User: The target is a DUF3263 domain-containing protein from Actinomycetota.

Target sequence: MTPPLTPREQALRRLPQPYSLALRLRDAGVDDDQMCTYLDIDTHALPPLLELADAKLTAALRTTHPVTEPEAQP

Starting minibinder sequence: MIRLDIIRKGARKLKRKILAAGDDMELVEREFEEFEAEHGGLLTEKHLSFIYNSAVVIFKFGDPDDVEIMEEIIINIIAE

A model of the two together, with the target as the first chain:
């Protein structure tokens, strides 16, 4: 069972595990309390962690998809 | 009219010291208190909370690239 890697999956594999784990948990709809338990962080750290993880994912997607029109412009 | 260049420099200094702190949470608290004392009168409670908690993320997960990315996020939030 070897599904093809999506661009998002390729980018997630480039991230350090705390950031990729946070994004995967959010995609799965895990609530904030459980996310903080899995990440071993305080609830107040979750918003900046997610902002940072999203910024890192955007940068990684740009590297994984070398197109002429950059998608990381936001 | 916030002096963004001063706040940016202060936030960068704070996060670099926290990145270098290793496991010393007492240092993180001290460095944030100094940042708040120097800049807190110019920032909203929302700005201060986000800056503190972003420093906690860098303390916990420390990647040198995170300092620059987090500064950009902070500046965008303050500039709105």
């Amino acid at each position: 069972m070897t599904p093809p890697l999506t661009p998002r999956e390729q980018a997630l594999r480039r991230l350090p595990q705390p950031y990729s784990l946070a994004l995967r948990l959010r995609d799965a709809g895990v609530d904030d309390d459980q996310m903080c338990t899995y990440l071993d962080i305080d609830t107040h750290a979750l918003p900046p962690l997610l902002e940072l993880a999203d910024a890192k994912l955007t940068a990684a997607l740009r590297t994984t998809h070398p197109v002429t029109e950059p998608e990381a412009q936001p | 009219m916030i002096r963004l260049d001063i706040i940016r420099k202060g936030a960068r200094k704070l996060k670099r010291k926290i990145l270098a702190a290793g496991d010393d949470m007492e240092l993180v608290e001290r460095e944030f208190e100094e940042f708040e004392a120097e800049h807190g009168g110019l920032l909203t409670e929302k700005h201060l909370s986000f800056i503190y908690n972003s420093a906690v993320v860098i303390f916990k997960f420390g990647d040198p690239d995170d300092v620059e990315i987090m500064e950009e996020i902070i500046i965008n939030i303050i500039a709105e």

Expert: Every structure and binding effect described here is computed rather than measured.

User: What does E36R+D63E do to the binder?

Expert: This candidate is expected to be a stronger binder and becomes the parent sequence. In a binder loop, E63 keeps the salt bridge that D63 makes with target K56, while position 36 in helix 2 has no lasting target contact. Binder F61 gains a backbone hydrogen bond to target Y19, and binder D66 packs against target K56, although binder K60 leaves target I41. Neither mutation can be credited alone.

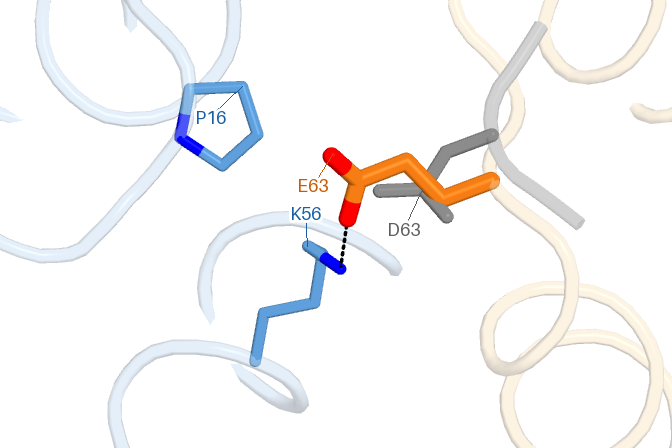
D63E is shown with the old side chain in gray, the new one in orange, and target P16 and K56 in blue. Each close-up shows one of several predicted models, with close polar atoms joined by dashes; the text follows the consensus of the predictions, so the two can differ.

User: What about D5E+F61V?

Expert: A much weaker binder is expected, so the parent sequence stays. F61 in helix 3 rests against target P18, Y19 and I41, whereas D5 in helix 1 has no steady partner on the target. The candidate cannot be placed reliably, so its contacts are unknown. Losing the aromatic ring is a plausible cause.

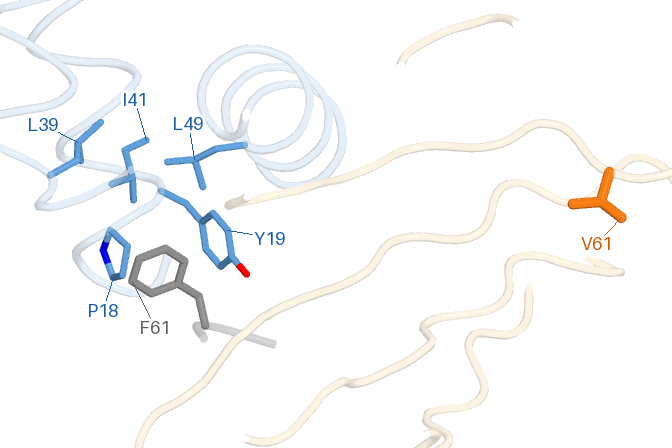
F61V is overlaid on the parent's pose beside target P18, Y19, I41 and L49.

User: And S54L+D66M?

Expert: It is expected to be a far weaker binder and is dropped. In helix 4, D66 hydrogen-bonds to target Y19 and forms a salt bridge with target K56. Methionine touches target Y19 and L52 but makes neither polar link. In helix 3, L54 reaches target P48 and L52, where serine only grazes P48, but binder M70 loses both those contacts. The new packing may be a poor trade.

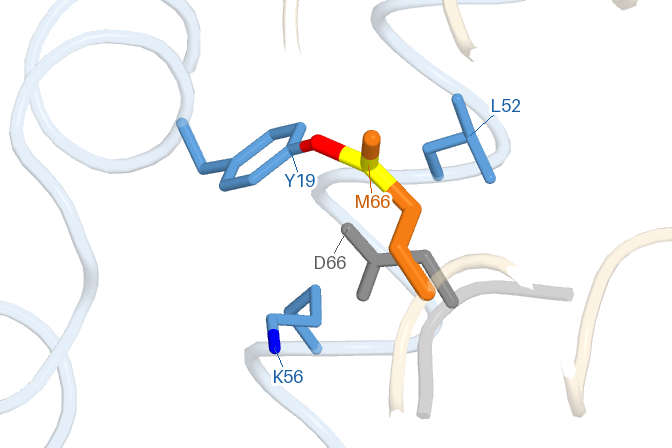
D66M is shown with target Y19, L52 and K56.

User: How does K15L fare?

Expert: K15L is expected to give a stronger binder and is kept. Neither side chain at this helix 1 position steadily touches the target, and binder F50 loses contact with target E51. The contacts do not explain the gain.

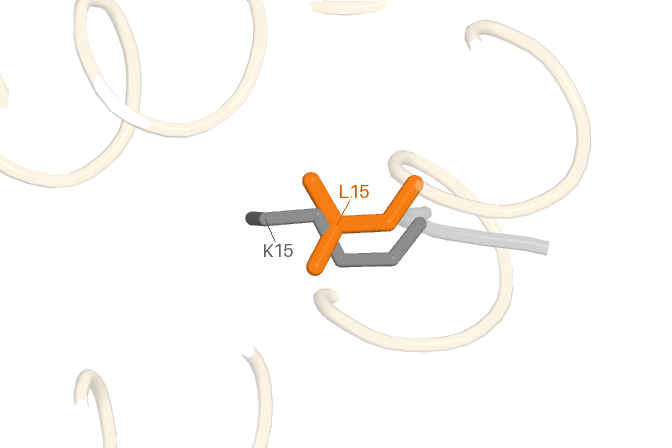
K15L is shown with no target residue close enough to draw.

User: What happens with I18A+E80Q?

Expert: The expectation is a stronger binder, so both mutations join the parent sequence. One shrinks a hydrophobic side chain in helix 1, and the other neutralizes the last residue's side chain. Neither position engages the target before or after, leaving the reason unclear.

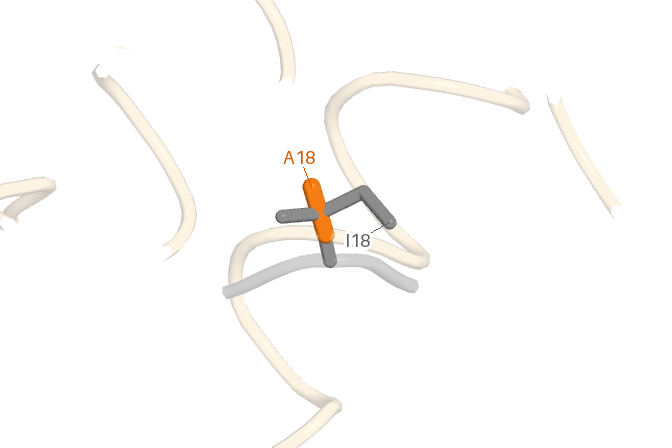
I18A is shown without any nearby target residue.

User: And V57W+D66Y?

Expert: This pair is expected to make a much weaker binder and is discarded. In the parent sequence, V57 in helix 3 fits against target P48 and L49, while D66 links target Y19 and K56. No dependable bound structure emerges for the candidate. Two bulky rings may crowd the interface, and tyrosine also lacks aspartate's charge.

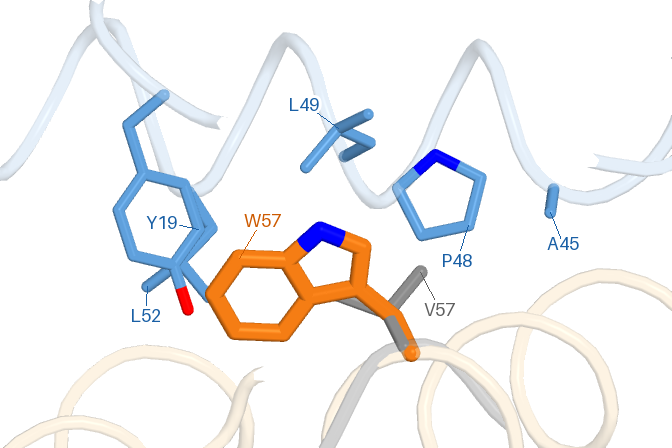
V57W is overlaid on the parent's pose near target A45, P48, L49 and L52.

User: What does F61S do?

Expert: The candidate is expected to be a weaker binder, so F61 stays. Serine preserves the backbone hydrogen bond to target Y19 but gives up the ring's packing against target P18, Y19, I41 and L49. This single mutation suggests that covering that hydrophobic patch matters.

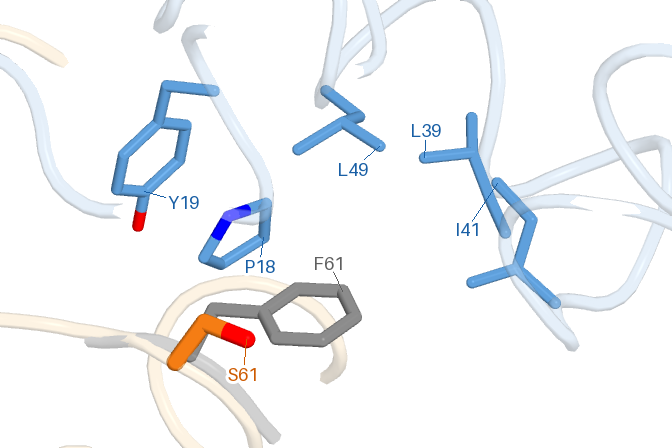
F61S is shown with target P18, Y19, I41 and L49.

User: How about H47N+F50K?

Expert: A weaker binder is expected, and neither helix 3 mutation is kept. F50 lies against target P47, P48 and E51, whereas lysine finds no steady contact. Binder position 47 has none either way. Aromatic rings pack well on prolines, so that loss may outweigh the contacts gained elsewhere.

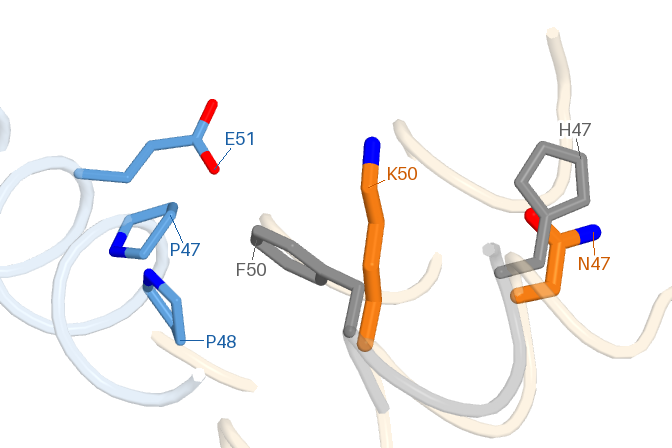
H47N+F50K is shown with target P47, P48 and E51.

User: And N53M?

Expert: It is expected to bind about as well as the parent sequence, which is retained. N53 in helix 3 touches target H44 and A45. Methionine keeps both and adds target D42, apparently to little benefit.

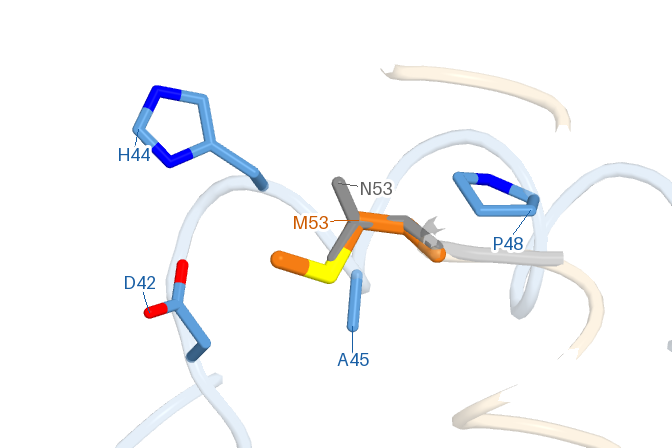
N53M is shown with target D42, H44 and A45.

User: What comes of F50R+I73L?

Expert: Predicted binding is essentially unchanged, and the pair is not adopted. R50 keeps phenylalanine's packing on target P47 and P48 and forms a salt bridge with target E51. In helix 4, L73 keeps isoleucine's contact with target E51 and adds target L52. Position 50 may therefore tolerate losing its ring if the prolines stay covered.

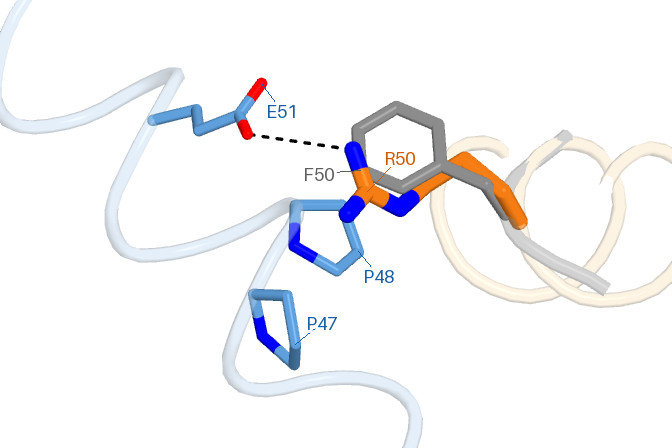
F50R is shown with target P47, P48 and E51.

User: What about F50V+D66G?

Expert: This candidate is expected to be a far weaker binder and is set aside. V50 loses phenylalanine's contacts with target P47, P48 and E51. G66 only brushes target L52, giving up aspartate's links to target Y19 and K56. Binder D65 pairs with that lysine instead, but seemingly cannot offset the losses.

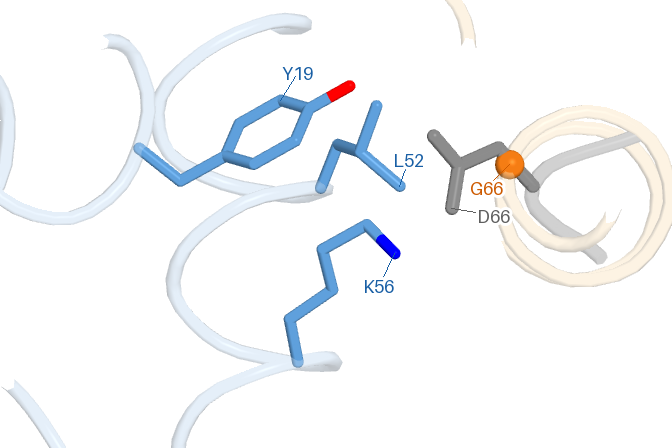
D66G is shown with target Y19, L52 and K56.

User: And M1S+A11L?

Expert: Together they are expected to make a stronger binder, which becomes the parent sequence. Neither the first residue nor position 11 in helix 1 holds a target contact before or after. Leucine might improve packing within the binder, but the interface offers no explanation.

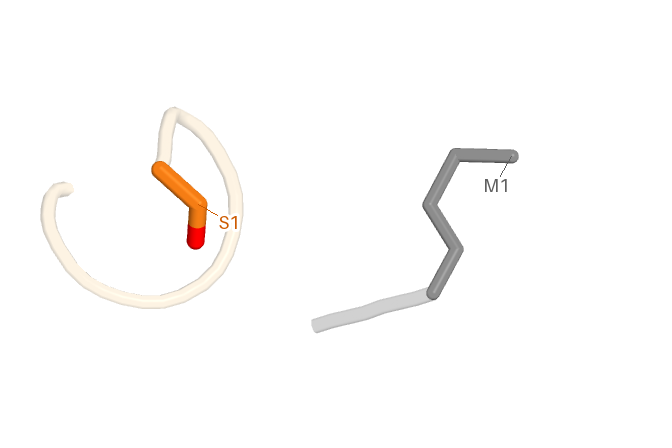
M1S is shown with the old binder overlaid on the new pose and no target residue nearby.

User: How does I73D fare?

Expert: It is expected to be a weaker binder, so I73 remains. Isoleucine sits against target E51 and L52. Aspartate loses that packing and puts a negative charge near the same glutamate, probably adding repulsion.

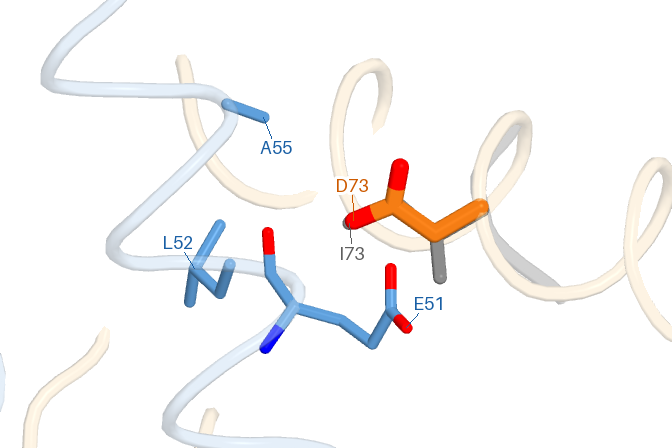
I73D is shown with target E51, L52 and A55.

User: What does S54A+D66L do?

Expert: A much weaker binder is expected, and the parent sequence stands. Alanine, like serine, hardly reaches target P48. L66 lies against target Y19 and L52 without aspartate's hydrogen bond or salt bridge, and binder E63 also loses its bridge to target K56. Hydrophobic contact again seems a poor substitute for these polar links.

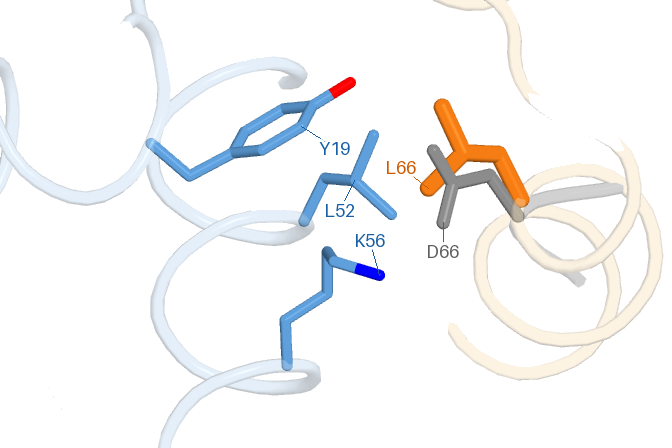
D66L is shown with target Y19, L52 and K56.

User: How about N53L+I69A?

Expert: This one is expected to be a weaker binder and is not carried forward. L53 retains asparagine's contacts with target H44 and A45. In helix 4, I69 packs against target L52, which alanine scarcely reaches. Since position 53 tolerates methionine, the shorter side chain at 69 is the likelier cause, though it is not tested alone.

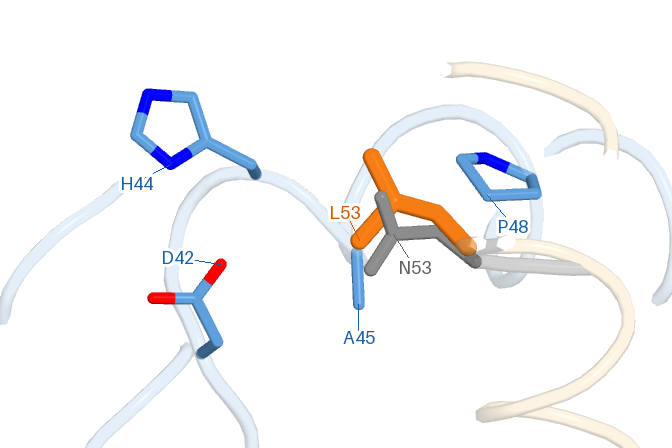
N53L is shown with target D42, H44 and A45.

User: And F50M+V57L?

Expert: The result is expected to be a much weaker binder, so both mutations are dropped. M50 keeps target P48 but trades target P47 for H44. L57 retains only target L49, where valine also touches A45 and P48. Binder F61 loses packing on target Y19 and I41, while binder S49 gains a hydrogen bond to target H44. This suggests that helix 3 shifts into a poorer fit.

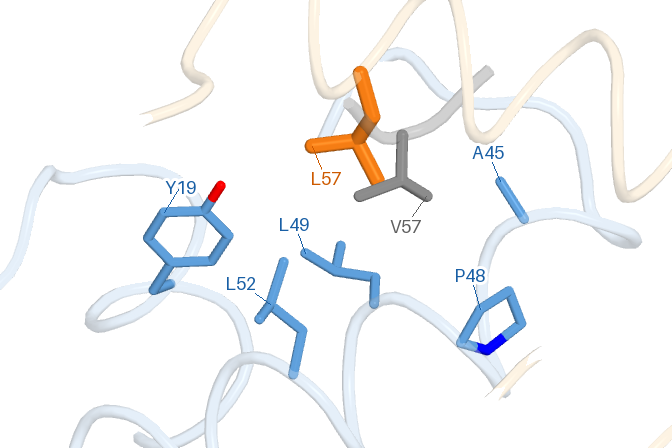
V57L is shown with target A45, P48 and L49.

User: Which design is best overall, and what does this target want?

Expert: The best carries M1S+A11L+K15L+I18A+E36R+D63E+E80Q and is expected to be a much stronger binder than the start.

Final sequence: SIRLDIIRKGLRKLLRKALAAGDDMELVEREFEEFRAEHGGLLTEKHLSFIYNSAVVIFKFGEPDDVEIMEEIIINIIAQ

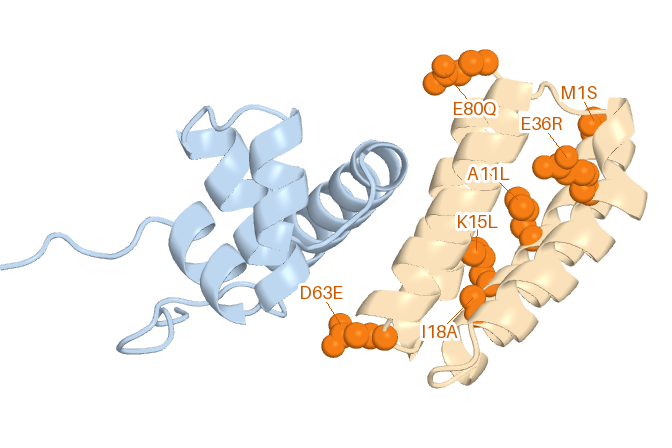
The final complex is shown with the target in pale blue, the binder in pale orange, and side chains that differ from the start as orange spheres.

Of the retained mutations, only D63E steadily touches the target, so contacts leave much of the predicted gain unexplained.

The predictions favor a largely hydrophobic face on binder helices 3 and 4. An aromatic F61 covers target P18, Y19, I41 and L49, and a compact V57 fits against target A45, P48 and L49. Binder I69, M70 and I73 gather around target L52. Position 50 suits a side chain that covers target P47 and P48, as phenylalanine does and arginine can alongside I73L. Position 53 accepts asparagine or methionine.

They also favor acidic side chains facing target K56: binder E63 and especially D66, which hydrogen-bonds to target Y19 as well. Binder K60 adds a hydrogen bond to the backbone of target D40. Every candidate replacing D66 or enlarging V57 is expected to be a much weaker binder, although each carries a second mutation. The predictions argue against those changes, against shrinking F61 or probably I69, and against a negative charge at binder position 73 beside target E51.